# Side-chain substitutions in a nanobody designed against an aryl-sulfate sulfotransferase

The target is an aryl-sulfate sulfotransferase from Hyphomicrobiales, possibly a single domain of it.

Target sequence: MKPEKRSITIAGHATSVSLEPVFWDVLKEMAAESGQTVPNLIRQLDAEARAASLSSTLRVAALRWVQNR

Starting nanobody, numbered sequentially along the chain: QVQLQESGGGLVQAGGSLRLSCAVSGSAFIIFKAGWYRQAPGKQREFVASIRGKGDTDYRDSVKGRFTISRDNAKNTVYLQMNSLKPEDTAVYYCNARALELGPGYGIENYWGQGTQVTVSS

Folding the sequences together gives this model.
């Protein structure tokens, strides 16, 4: 499974995010269920990432969403 | 931790109106669904109204057209506007939110407030 790269602006800086398609699908579901866009959801998750990579943070959040939905 | 605090309850005459507020606080969270439940003495807690993050609303049949649930995302507050109140609406009203905590656990949980009393007199 090949990661897909997408560009997103965080705090005024362009940032690249690479995730496998299944994680993009889960992020889309999470964003829709919370009434927001995928970029905005990513910005919220990034704010809590601290020292972890953004891609790792997003995969963990996606997994937890699927496990608890 | 996500915390919910209700306010706006009280005593009102039949036909009157009240607006309940539920302030949602805590560090980093995403609310997927919020709602109101009520419990009268000697009865089980029952659903009143809910609102999803995407705006969809649902109501108990007996309150449709009289109660309106809404959100103010800027204030992280959920409201229940209660019009045309009847004595049978007398109960403790509880706020509920289903939310994802943003943090190490990324837990999705249901959170409850302590409740606010609504009393409708004839």
């Amino acid at each position: 499974m090949k990661p897909e790269k997408r560009s997103i602006t965080i705090a005024g800086h362009a940032t690249s995010v690479s995730l496998e398609p299944v994680f993009w699908d889960v992020l889309k579901e999470m964003a829709a269920e919370s009434g927001q866009t995928v970029p905005n959801l990513i910005r919220q998750l990034d704010a809590e990432a601290r020292a972890a990579s953004l891609s790792s943070t997003l995969r963990v959040a996606a997994l937890r969403w699927v496990q608890n939905r | 931790q996500v915390q919910l605090q209700e306010s706006g309850g009280g005593l009102v005459q039949a036909g009157g109106s009240l607006r309940l507020s539920c302030a949602v606080s805590g560090s980093a969270f995403i609310i997927f669904k919020a709602g109101w439940y009520r419990q009268a003495p000697g009865k089980q807690r029952e659903f009143v109204a809910s609102i999803r993050g995407k705006g969809d609303t649902d109501y108990r049949d007996s309150v449709k057209g009289r109660f309106t649930i809404s959100r103010d995302n800027a204030k992280n507050t959920v409201y229940l506007q209660m019009n045309s109140l009847k004595p049978e609406d007398t109960a403790v009203y509880y706020c509920n939110a289903r939310a994802l905590e943003l943090g190490p656990g990324y837990g999705i949980e249901n959170y409850w407030g302590q409740g606010t009393q609504v009393t409708v007199s004839s």

All structures and binding changes described here are computational predictions, and none has been checked by experiment.

## 1. G53->S and L100->N

The first variant combines G53->S in CDR2 with L100->N in CDR3, and the modelled interface deteriorates. In the starting design, G53 grazes target E33, S34 and G35, while L100 lightly touches target M30. The variant cannot be placed reliably, so its contacts are unknown. Serine may crowd a tight spot, or asparagine may be too polar beside methionine. The starting design remains the current lead.

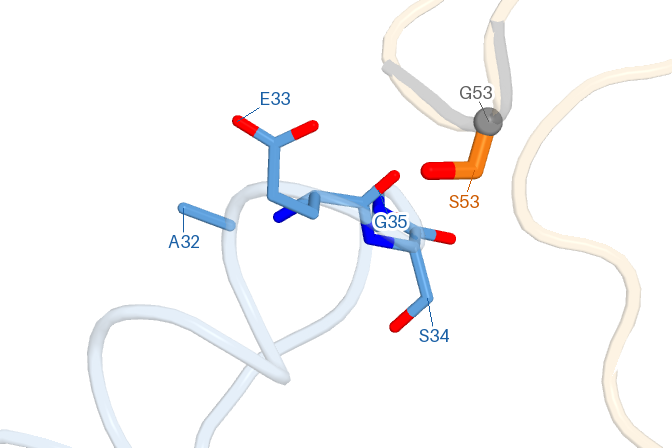
G53->S laid onto the earlier pose near target A32, E33, S34 and G35, with the old side chain gray, the new one orange and target residues blue. Dashes in these pictures mark polar contacts in a single prediction; some don't hold up in repeat predictions, and the text doesn't count them.

## 2. G55->S

With G55->S in CDR2, the predicted effect is neutral. The glycine makes no persistent contact with the target, and the variant's pose is too uncertain to show whether serine does. The substitution is not kept.

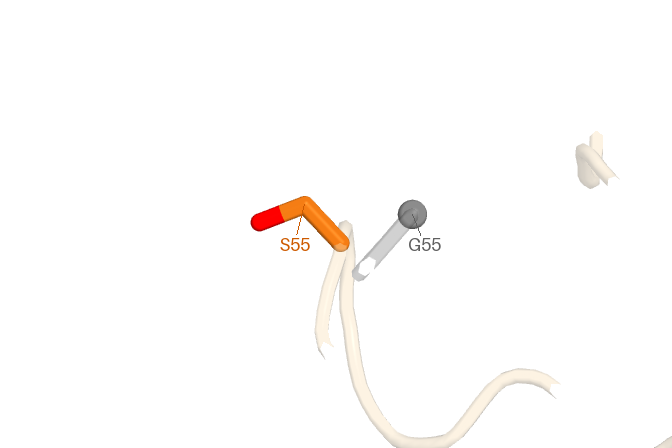
G55->S, with no target residue near enough to draw.

## 3. F32->L and G53->L

Pairing F32->L in CDR1 with G53->L is computed to be unfavorable. F32 rests against target E33, S34 and W65. Leucine would reduce that surface while adding bulk at binder position 53, but without a dependable pose neither explanation can be checked.

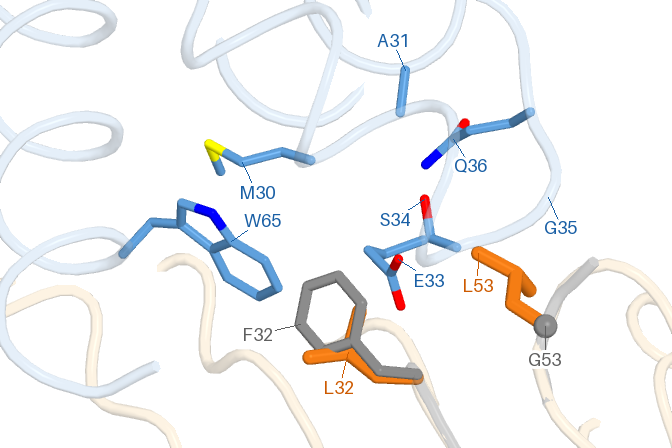
F32->L and G53->L laid onto the earlier pose, near target M30, E33, S34, G35 and W65.

## 4. I30->Y and G53->Q

For I30->Y in CDR1 together with G53->Q, the predicted effect is negative. I30 lies against target Q44, and both replacements are larger and more polar than the originals. Again no trustworthy pose emerges. Every replacement of G53 so far accompanies a setback, although always with a second substitution.

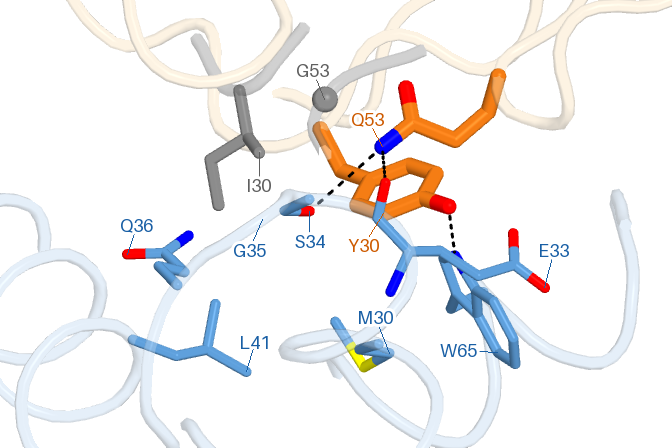
I30->Y and G53->Q, with target M30, E33, S34, L41 and W65 among the residues drawn.

## 5. G105->K

G105->K in CDR3 leaves the modelled interface essentially unchanged. The glycine only brushes target R64, whereas the lysine hydrogen-bonds to it through its own backbone, which needs no positive charge. Meanwhile binder L102 loses contact with target Q44, perhaps offsetting the gain. The starting design is still the current lead.

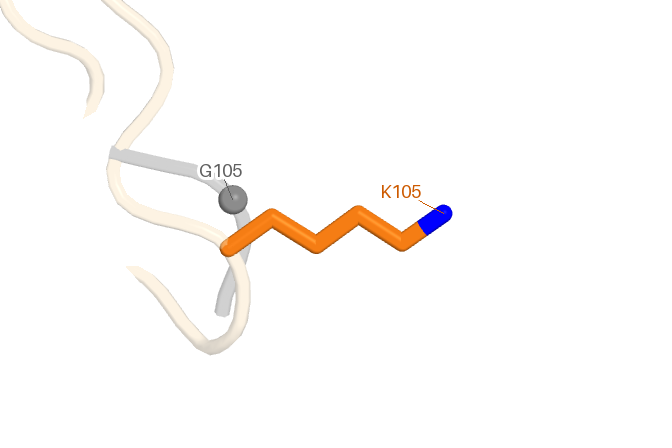
G105->K, with no target residue within drawing range.

## 6. L100->M and G105->R

When L100->M and G105->R are made together, the modelled interface improves greatly. Where leucine only skimmed target M30, methionine nestles against M30, A61 and W65. Its flexible, unbranched side chain plausibly reaches further into this hydrophobic patch.

Binder R105 makes the same backbone hydrogen bond to target R64 that lysine made without net benefit. This points toward methionine as the main contributor, though it is not tested alone. The variant becomes the current lead, carrying both substitutions.

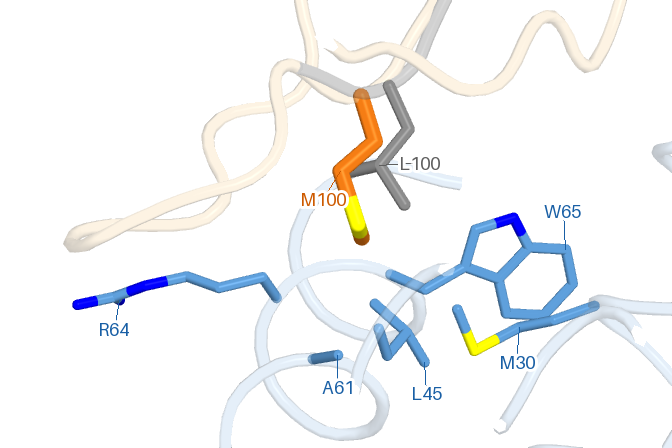
L100->M beside target M30, L45, A61, R64 and W65.

## 7. Y106->P

Y106->P in CDR3 is computed to be strongly unfavorable. Tyrosine spans target L45, T57, V60, A61 and R64, while proline reaches only V60 and A61. Neighboring binder R105 also loses its hydrogen bond to R64. Proline probably both uncovers a largely nonpolar surface and constrains the loop backbone. Y106 stays.

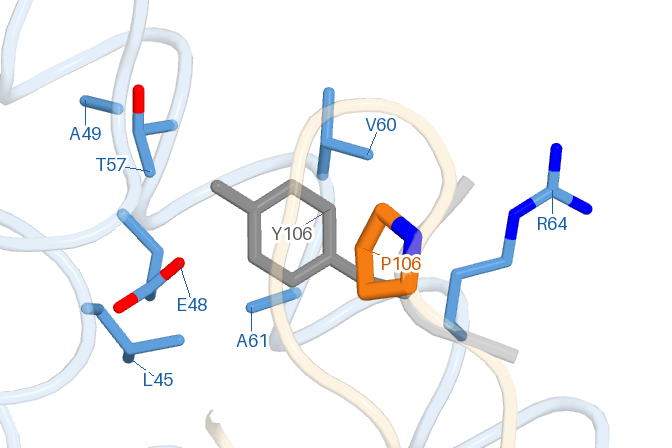
Y106->P among target residues including L45, T57, V60, A61 and R64.

## 8. A28->S and I108->V

The combination of A28->S in CDR1 and I108->V in CDR3 is computed to be roughly neutral. Serine keeps alanine's contact with target E48 and adds a hydrogen bond to it. Valine, like isoleucine, sits against target W65 and N68, and binder I30 picks up target L45. The new bond may merely replace bonds to water, or the smaller valine may cancel a gain. Neither substitution is carried forward.

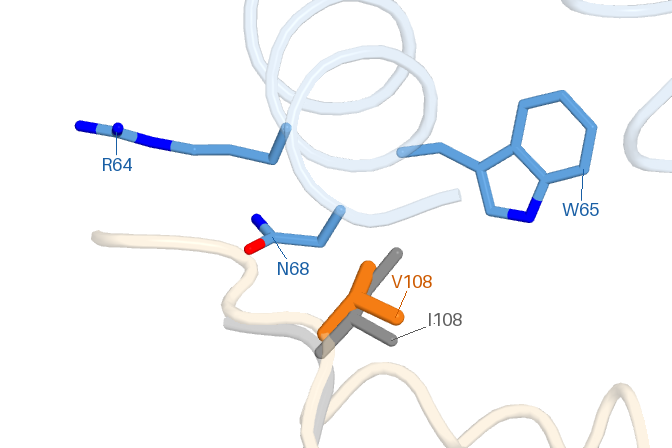
I108->V next to target R64, W65 and N68.

## 9. F32->S

With F32->S alone, the modelled interface deteriorates. In the current lead, the phenyl ring covers target M30, E33, S34 and W65, but serine retains only W65. Binder L102 gains target L45, yet binder K54 loses its salt bridge to E33, M100 loses A61 and Y106 loses T57. The ring seems to help seat the surrounding loops as well as fill space, and it is retained.

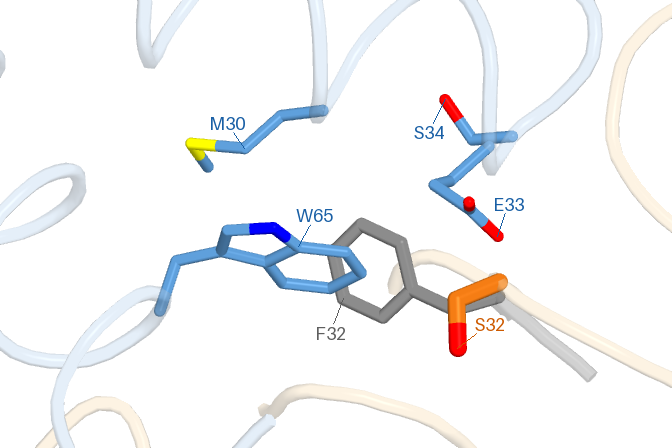
F32->S facing target M30, E33, S34 and W65.

## 10. R52->V

The predicted effect of R52->V in CDR2 is positive. Arginine's salt bridge with target E33 gives way to simple packing by valine. Binder K54 also gives up its salt bridge with E33 and settles against target G35, while framework residue N73 gains hydrogen bonds to the backbone of target S34 and G35.

Exposed salt bridges often contribute little, because charged groups must shed water to pair. A compact valine may let the nanobody fit better where the target helix runs into a loop. This variant is now the current lead.

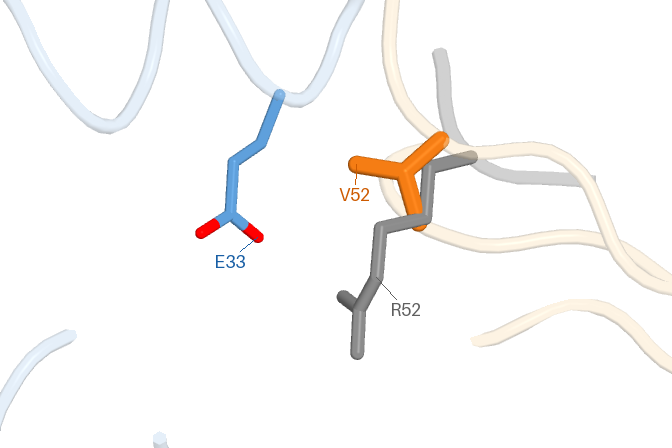
R52->V beside target E33.

## 11. F32->S and V52->K

Combining F32->S with V52->K has a strongly negative predicted effect. Serine again touches only target W65, and lysine lies against target E33 without forming a salt bridge. Binder I30 trades target Q44 for S34 and L41, K54 trades G35 for a backbone hydrogen bond with A32, and N73 loses its bond to S34. The setback exceeds that of F32->S alone, suggesting that lysine adds a cost, although the parent designs differ.

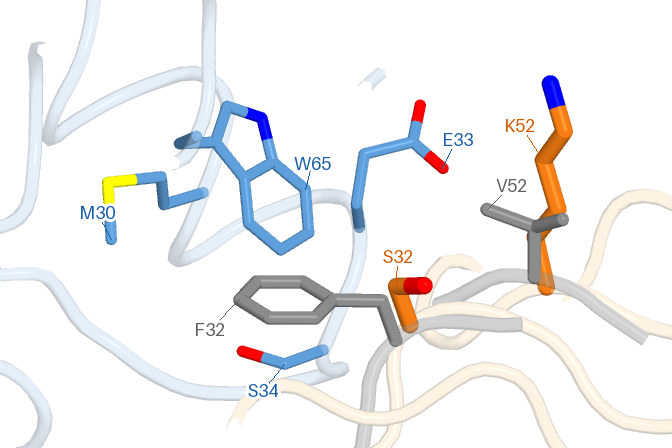
F32->S and V52->K with target M30, E33, S34 and W65.

## 12. G53->H and Y106->N

With G53->H and Y106->N, the modelled interface deteriorates sharply. In the current lead, G53 makes a backbone-to-backbone hydrogen bond with target E33. Histidine instead hydrogen-bonds to E29 and E33 and touches W65 and R69. Asparagine forms hydrogen bonds with target L45 and R64 but gives up tyrosine's packing on T57, A61 and R64.

The whole pose shifts, and CDR1 residues A28, I30 and F32 leave target E48, Q44 and M30, respectively. The new polar contacts apparently cannot replace the original fit, so both substitutions are dropped.

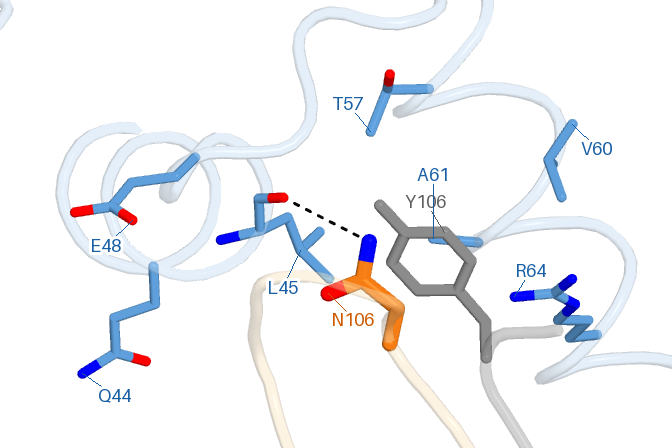
Y106->N near target residues including L45, T57, V60, A61 and R64.

## 13. R98->K and L102->H

The CDR3 pair R98->K and L102->H is computed to be highly unfavorable. Lysine preserves arginine's hydrogen bond to the backbone of target N68 but not its packing there. Histidine keeps leucine's contacts with target Q44 and E48 and adds a bond to the Q44 backbone, while binder M100 loses target A61. These modest changes do not readily explain so large a decline.

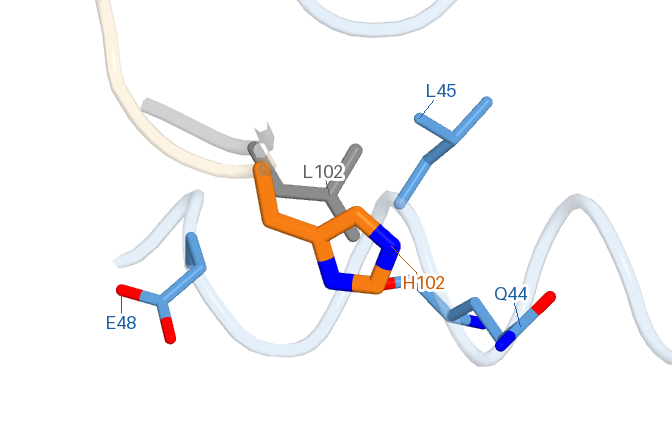
L102->H against target Q44, L45 and E48.

## 14. F32->S and G55->D

For F32->S with G55->D, the predicted effect is negative. Serine once more keeps only target W65, and aspartate, like glycine, finds no lasting partner. Binder Y106 loses target T57, while F29, I30 and M100 gain contacts with target Q44, L41 and R64, respectively. The result resembles F32->S alone, so the missing ring could account for it.

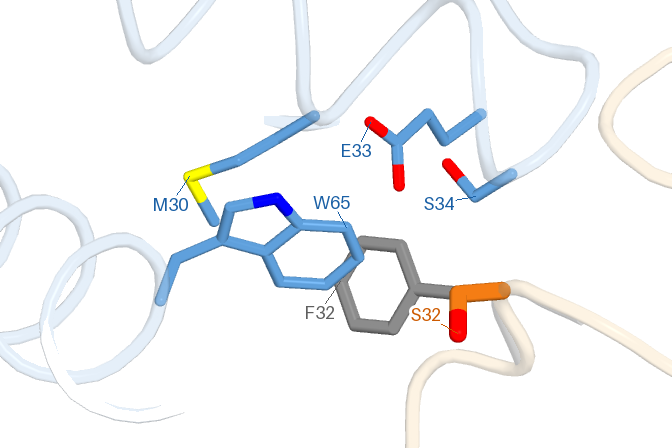
F32->S in this double variant, near target M30, E33, S34 and W65.

## 15. V52->L and L102->P

Under V52->L and L102->P, the modelled interface deteriorates severely. Leucine still touches target E33, but binder N73 loses its hydrogen bonds to target S34 and G35. Proline keeps target E48 and loses Q44, and binder A28 parts from E48. New contacts from binder R98 to W65 and from Y106 to E48 do not compensate. Extra bulk may displace CDR2, or proline may distort CDR3. The current lead stands.

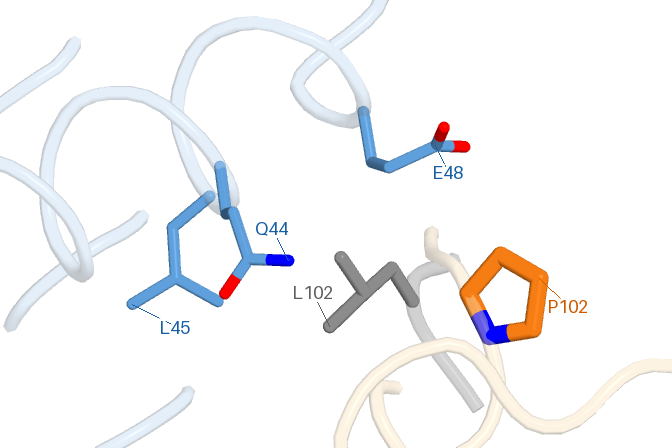
L102->P beside target Q44, L45 and E48.

## 16. A99->I and R105->S

With A99->I and R105->S in CDR3, the modelled interface improves. Neither alanine nor isoleucine contacts the target steadily, and serine keeps arginine's backbone hydrogen bond to target R64, so the contacts do not explain the gain. Isoleucine might stiffen the loop, or serine might relieve charge repulsion near R64. Both pass into the current lead.

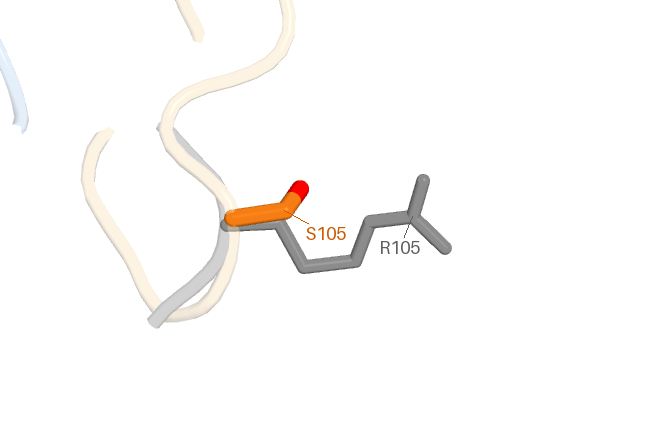
R105->S, with no target residue close enough to show.

## 17. F32->L

On its own, F32->L is computed to be very unfavorable. Leucine holds on to target E33 and W65 but no longer reaches M30 or S34, and a new salt bridge from binder R98 to E33 does not make up the loss. Together with the serine variants, this suggests that the position needs the breadth of the ring, and that hydrophobicity alone is insufficient. F32 is kept.

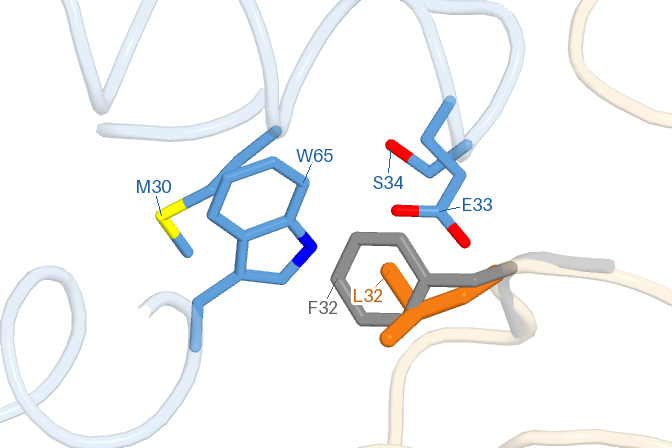
F32->L with target M30, E33, S34 and W65.

## What the predictions favor at this target

The best design is variant 16, which carries R52->V, A99->I, L100->M and G105->S. Its interface is confidently modelled, and it is predicted to bind far better than the starting nanobody.

Final sequence: QVQLQESGGGLVQAGGSLRLSCAVSGSAFIIFKAGWYRQAPGKQREFVASIVGKGDTDYRDSVKGRFTISRDNAKNTVYLQMNSLKPEDTAVYYCNARIMELGPSYGIENYWGQGTQVTVSS

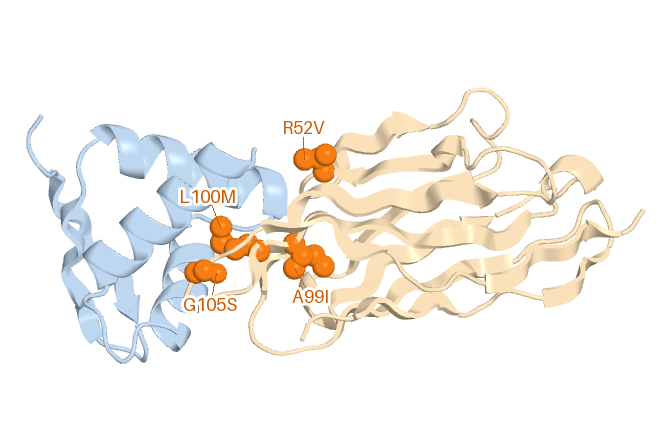
The final complex, with the target pale blue, the binder pale orange and side chains that differ from the start as orange spheres.

The predictions favor broad, mostly nonpolar coverage of the target's helices. Binder F32 supplies an aromatic ring over target M30, E33, S34 and W65, and Y106 supplies another across L45, T57, V60, A61 and R64. A flexible methionine at binder position 100 suits target M30, A61 and W65. Around this core, aliphatic A28, I30 and L102 cover target Q44, L45 and E48, while I108 meets W65 and N68.

Near target E33, the models prefer a compact valine at binder position 52 to a salt-bridging arginine, and no variant replacing G53 fares well. The retained hydrogen bonds all involve a backbone: binder G53 with target E33, N73 with S34 and G35, R98 with N68, and S105 with R64. Position 105 needs no positive charge for this role.

The predictions argue against shrinking either aromatic residue, against proline at binder position 106 and possibly 102, and against giving up close packing for extra hydrogen bonds or salt bridges.